# Designing a minibinder for a bacterial PC4 domain protein

The target is a bacterial transcriptional coactivator p15 (PC4) C-terminal domain-containing protein.

Target sequence: MAETVEELTISYEEDGVVVTDELDKVILSKGAWATVLYKYRSWDKAKNGYGPVAFTIRRYRKQNGEYKQQSKFTISSEDQARKIIGALEGWIGKN

Starting binder: MSDEEILEVFLKIVRKARKNGLSDEELEAEARREFGKVAKDEEEAEDFTQIFLDIVRALKELLNS

In silico complex, binder last:
Amino acid sequence: MAETVEELTISYEEDGVVVTDELDKVILSKGAWATVLYKYRSWDKAKNGYGPVAFTIRRYRKQNGEYKQQSKFTISSEDQARKIIGALEGWIGKN
Amino acid sequence: MSDEEILEVFLKIVRKARKNGLSDEELEAEARREFGKVAKDEEEAEDFTQIFLDIVRALKELLNS
């Protein structure tokens, strides 16, 4: 279990295959609660290859010196990510 | 909540904020209201509200820095 936000990862390997391939990581907040955004791809056994790039946001709580995952939200494609960005850009520039 | 449901709520909140010019306080209240309607309990509602607010804050810092 990770004791710092910097140690947190979604990278996972099984039987010599990187099942979850963490491509990038952005710490959105850290402290007693941490929120981390990950860019990743998942091994698709049926295709014998990786699926499309996706993004997942994980929220963790530090308990007994270790971060434990409380919740997640996954954005399944770059197109969905762009919709979120576009909506926020239109709003954040006002007021 | 499924990821698709979370995304729909996320976008609903942002569109309302954009249309009505919500302040940061109004945005937080709206997020709590909307996630409170669909979350299974208060813990889930709080978790997704905080994820939403963290994303908004991160983008504000990026765009205004």

All structures and binding effects here come from computation, and none has been measured.

## Binder helix 3 and the target's strands

For binding to the target, D47L is predicted to be very harmful. In the starting design, D47 on binder helix 3 forms a salt bridge with target R59 and rests against target S71. Leucine puts a hydrophobic group into this polar site, which may suit it poorly. The variant cannot be placed reliably on the target, so there are no new contacts to test that idea against. The starting design remains the running best.

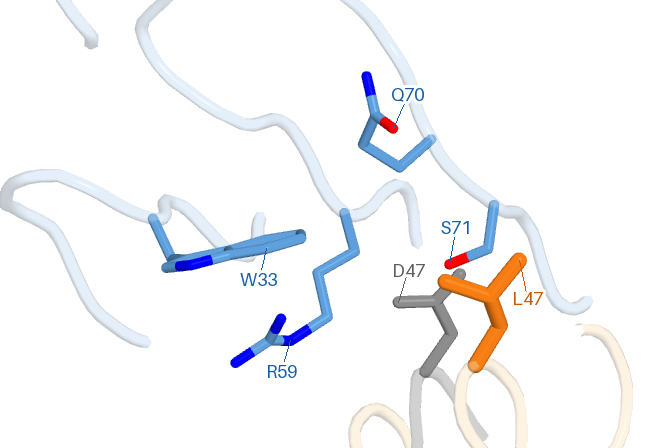
D47L near target W33, R59, Q70 and S71, with the old side chain in gray, the new one in orange and target residues in blue. Dashes in these pictures mark polar contacts in a single prediction; the description keeps to bonds found in a majority of the models.

Predicted binding improves after F48H, which becomes the running best. Binder F48, also on helix 3, only grazes target K72 and F73, and the histidine grazes just K72. The gains lie elsewhere: binder D47 reaches target Q70, binder I51 meets target K72, and binder V14 meets target W91, although binder A17 loses its backbone hydrogen bond to W91. A smaller, more polar ring at this edge may let the neighboring residues settle more closely.

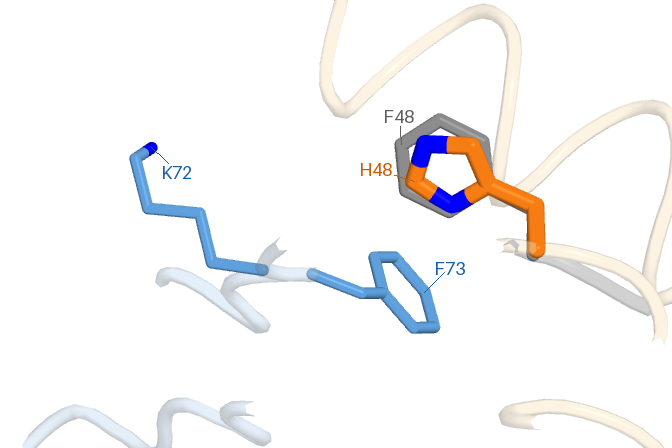
F48H beside target K72 and F73.

## Around target W91 and R59

The computed result for L22F is tighter binding, so it joins H48 in the running best. Binder L22 sits in a loop with no lasting target contact, whereas F22 makes a backbone hydrogen bond to target W91. Binder R18 also gains contact with target A87, including a hydrogen bond to its backbone, and no longer sits close to the like charge of target K94. Binder V14 loses touch with W91. Since F22 bonds through its backbone, the ring probably helps indirectly, perhaps by repositioning the loop.

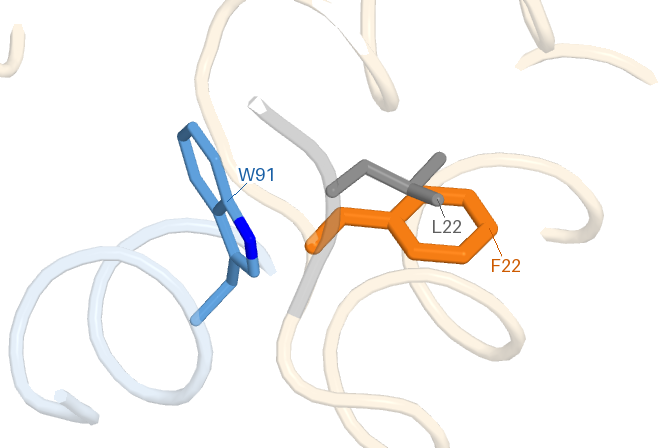
L22F next to target W91.

In the presence of V56I, modelled binding appears greatly diminished, and valine stays. Both side chains lie against target W91 from binder helix 3, but with isoleucine, binder F10 loses target F73 and binder R18 loses target A87. The chemistry is nearly identical, so the likely issue is space: one extra carbon may be enough to disturb how helix 1 sits.

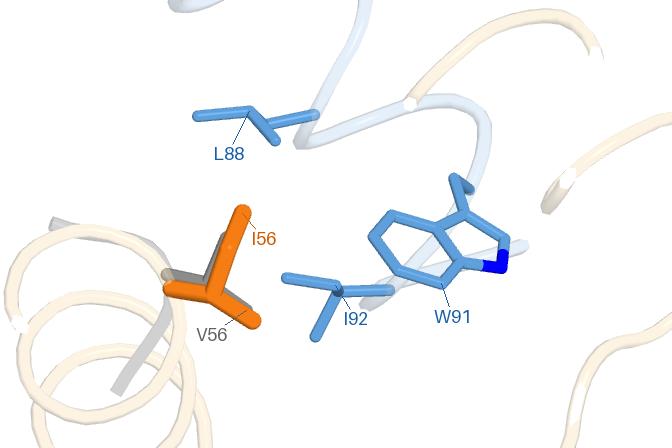
V56I among target L88, W91 and I92.

Variant D47T has a far lower predicted affinity than the running best and is dropped. By now binder D47 hydrogen-bonds to target Q70 as well as pairing with target R59 and touching S71. Threonine is polar, but it is uncharged, and its branching near the backbone is less favorable in a helix. Any explanation is tentative, because the modelled complex is too uncertain to read.

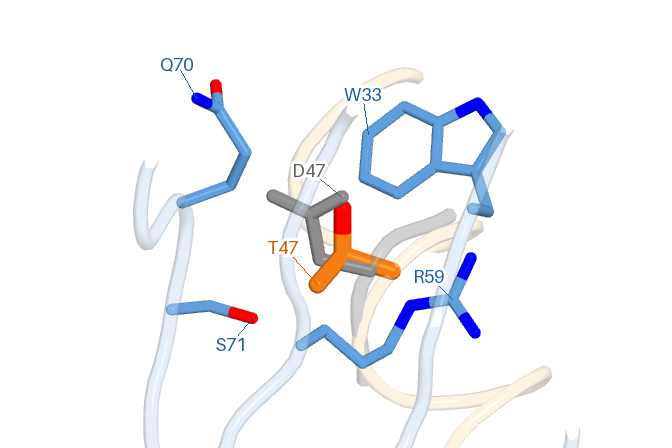
D47T near target R59, Q70 and S71.

With R18F, predicted affinity holds, and the running best keeps arginine. R18 on binder helix 1 lies across target A87, G90 and W91 and hydrogen-bonds to the backbone of A87. Phenylalanine gives up A87 but covers G90, W91 and K94, while the bond from its own backbone to K94 persists. Apparently a ring can substitute for the long arginine side chain here, and neither the charge nor the A87 bond is essential.

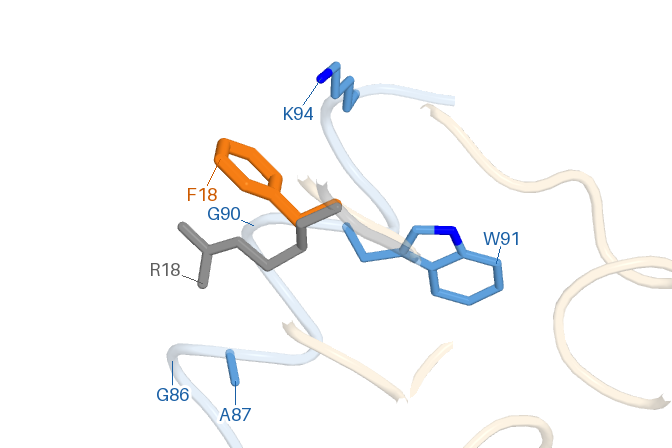
R18F beside target A87, G90, W91 and K94.

## Along the target's helix and the adjoining strands

L7A is expected to be strongly detrimental to binding and is not kept. From binder helix 1, L7 spans target F73 on a strand and Q80 and I84 on the target's helix. Alanine reaches only F73, and binder R18 also loses its bond to target A87. The simplest reading is that this largely hydrophobic pocket needs a side chain long enough to fill it.

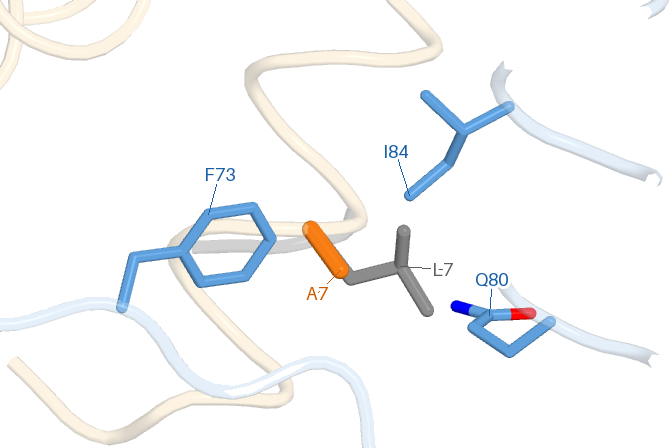
L7A facing target F73, Q80 and I84.

Modelled binding deteriorates sharply after D47A, so aspartate stays. Alanine only brushes target R59 and S71, with neither the salt bridge to R59 nor the hydrogen bond to target Q70. Farther away, binder D3 loses its salt bridge with target K72, and binder R18 loses target A87. The penalty may reflect this wider loosening, and it cannot be assigned to the R59 pair alone.

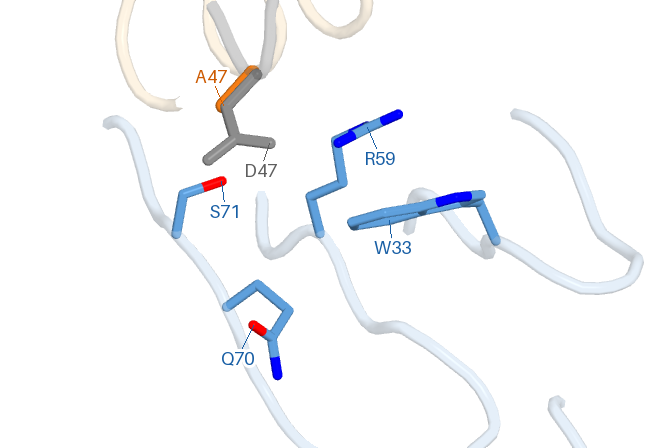
D47A near target R59, Q70 and S71.

L59Y is computed to bind more tightly and is carried forward with H48 and F22. Binder L59, on helix 3, contacts target L88 and I92. Tyrosine keeps both, extends to E89 and hydrogen-bonds to the backbone of G93, just past the end of the target's helix. A large ring with a polar tip plausibly suits a hydrophobic surface bordered by exposed backbone.

The surrounding contacts shift too. Binder V14 regains target W91, binder I55 picks up target F73, and the R18 hydrogen bond moves from target A87 to G90, while binder F10 loses target F73 and L88.

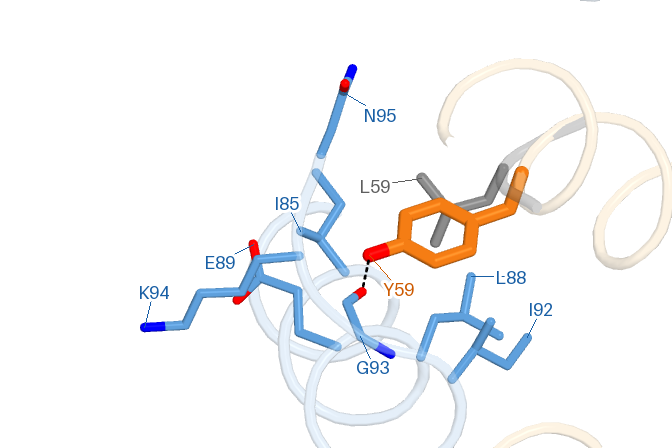
L59Y among target L88, E89, I92 and G93.

With Q50D present, predicted binding looks much weaker, and the substitution is discarded. Q50 on binder helix 3 leans against target R59. Aspartate keeps that contact and adds a salt bridge, but binder D47 loses its own bridge to the same arginine. New contacts from binder F10, L11 and A58 to target L88, I84 and L28, respectively, do not compensate. Two acids one helical turn apart may repel each other and compete for R59, so an attractive new pair need not be a net gain.

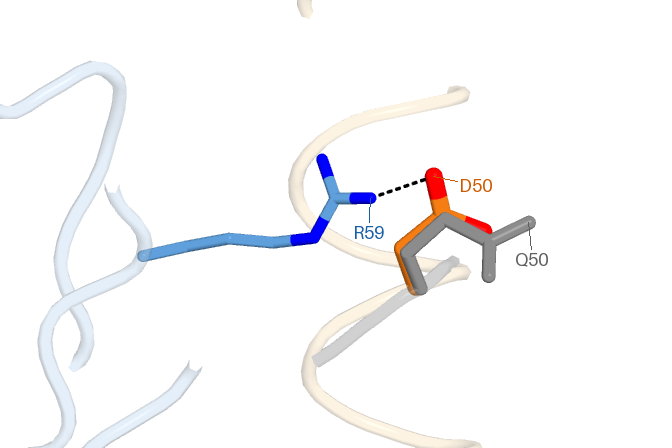
Q50D beside target R59.

## The rim, from the target's strands to its C-terminal loop

Variant L62K matches the running best in predicted affinity and is not adopted. On binder helix 3, leucine and lysine alike make only glancing contact with target N95. Such a peripheral position seems to care little whether its side chain is hydrophobic or charged.

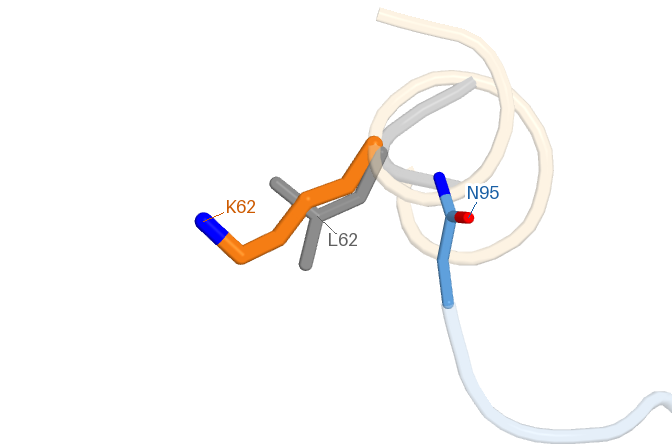
L62K near target N95.

As a result of D3Y, computed affinity decreases steeply, so D3 is retained. This aspartate at the start of binder helix 1 forms a salt bridge with target K72 and hydrogen-bonds to the backbone of target T74. Tyrosine lies over K72, F73 and T74 but makes neither polar interaction, and binder L7 and I55 both lose target F73. The ring probably trades well-matched polar contacts for bulk that interferes with the hydrophobic packing next door.

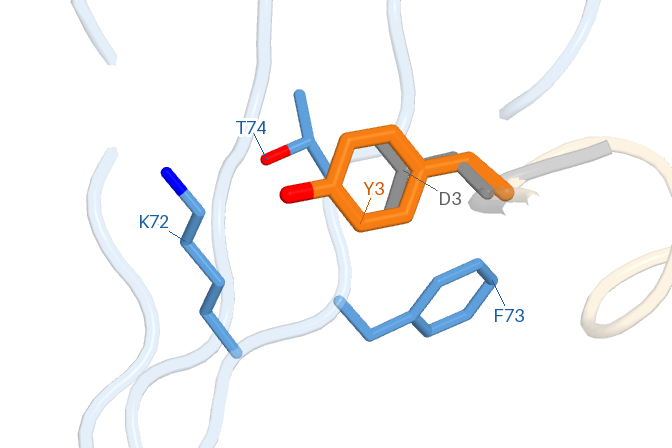
D3Y against target K72, F73 and T74.

For predicted binding, Y59N is a large setback, and tyrosine stays. Asparagine at this binder position still touches target L88 and I92 but loses E89 and the hydrogen bond to G93. The contacts of binder D3 with target K72 and binder I55 with target F73 also disappear. Taken with leucine and tyrosine, this suggests that polarity alone is insufficient: the site favors hydrophobic bulk and enough length to reach the loop.

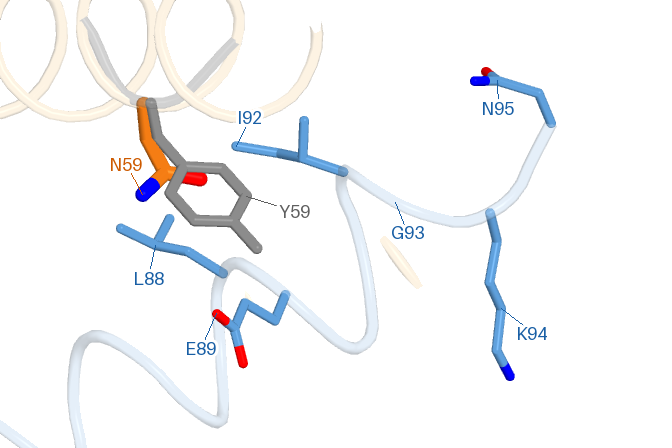
Y59N among target L88, E89, I92 and G93.

Computed binding remains comparable after D47G, leaving the running best unchanged. Glycine scarcely contacts target R59 and S71, the salt bridge to R59 is gone, and target Q70 loses its hydrogen bonds with both binder D47 and E43. The contacts do not explain why glycine is tolerated when leucine, threonine and alanine are not. This binder carries Y59, which those variants lack, so the comparison is imperfect. Still, the salt bridge cannot be called indispensable.

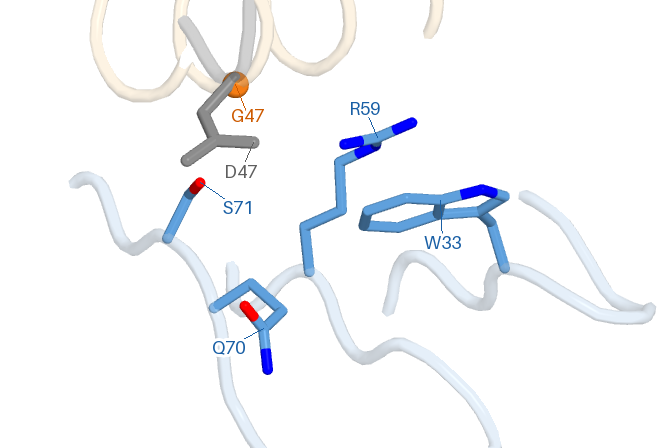
D47G near target R59, Q70 and S71.

The calculation for R18T gives essentially unaltered binding, and arginine is kept. Binder R18 covers target G90 and W91 and bonds to the G90 backbone. Threonine bonds to the W91 backbone instead and touches W91 and K94. Binder F22 gains backbone hydrogen bonds to target W91 and N95, and binder L11 meets target I84, while binder V14 loses W91. As with phenylalanine, the contacts seem to rearrange into an equally good set.

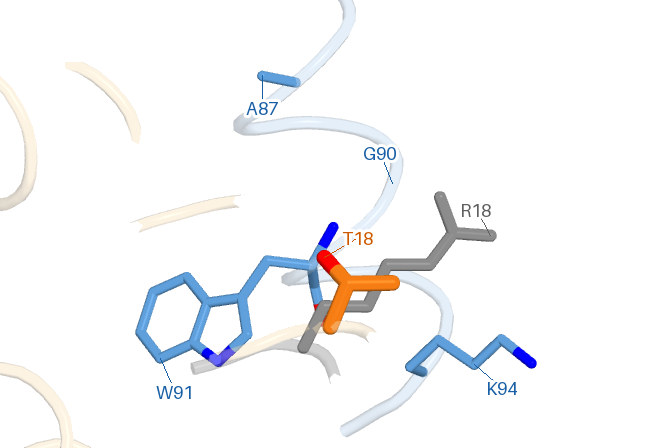
R18T beside target G90, W91 and K94.

In the presence of K60H, predicted binding appears unaffected, and the running best stands. Lysine and histidine both rest on target I92 from binder helix 3. That contact presumably needs only some side-chain surface, with little role for the lysine's charge.

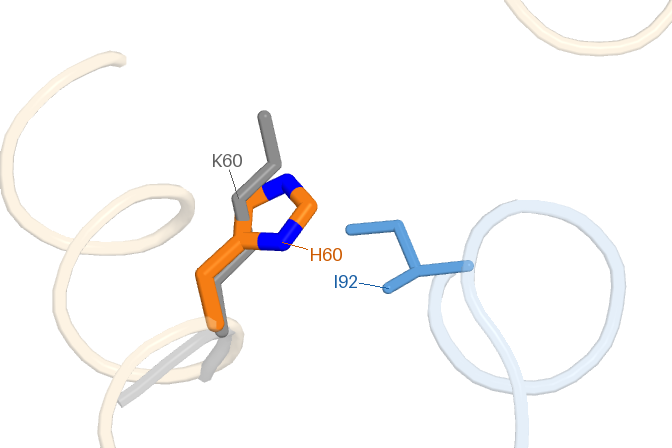
K60H next to target I92.

## The whole complex

The best design overall carries L22F/F48H/L59Y. It is predicted to bind far better than the starting design, and its interface is modelled with confidence.

Final binder: MSDEEILEVFLKIVRKARKNGFSDEELEAEARREFGKVAKDEEEAEDHTQIFLDIVRAYKELLNS

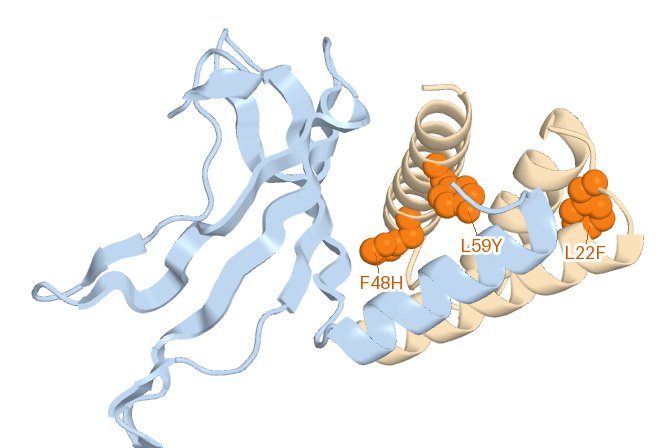
The final complex, with the target in pale blue, the binder in pale orange and the side chains that differ from the start as orange spheres.

## What this target wants from a binder

The predictions favor closely fitted hydrophobic side chains over target F73, I84, L88, W91 and I92. Binder position 7 does best with leucine's reach, and position 56 with the compact valine. Position 59 favors tyrosine, which covers the end of the target's helix and bonds to the G93 backbone. Binder I6, F10, V14, A17, L27, I51, I55 and L63 complete the modelled hydrophobic face, though none is varied here.

On the target's strands, the predictions favor aspartate at binder position 3, facing target K72 and T74, and neutral glutamine at position 50, beside target R59. Aspartate is the safest choice at position 47, with glycine an unexplained alternative. The untested binder D54 adds a hydrogen bond to target T35.

At the margins, binder F22 and H48 improve predicted binding, probably indirectly, while positions 18, 60 and 62 tolerate the replacements tried. The changes to avoid are shrinking L7, enlarging V56, putting a bulky ring at position 3, adding a second acid at 50, using a short polar residue at 59, and placing leucine, threonine or alanine at 47.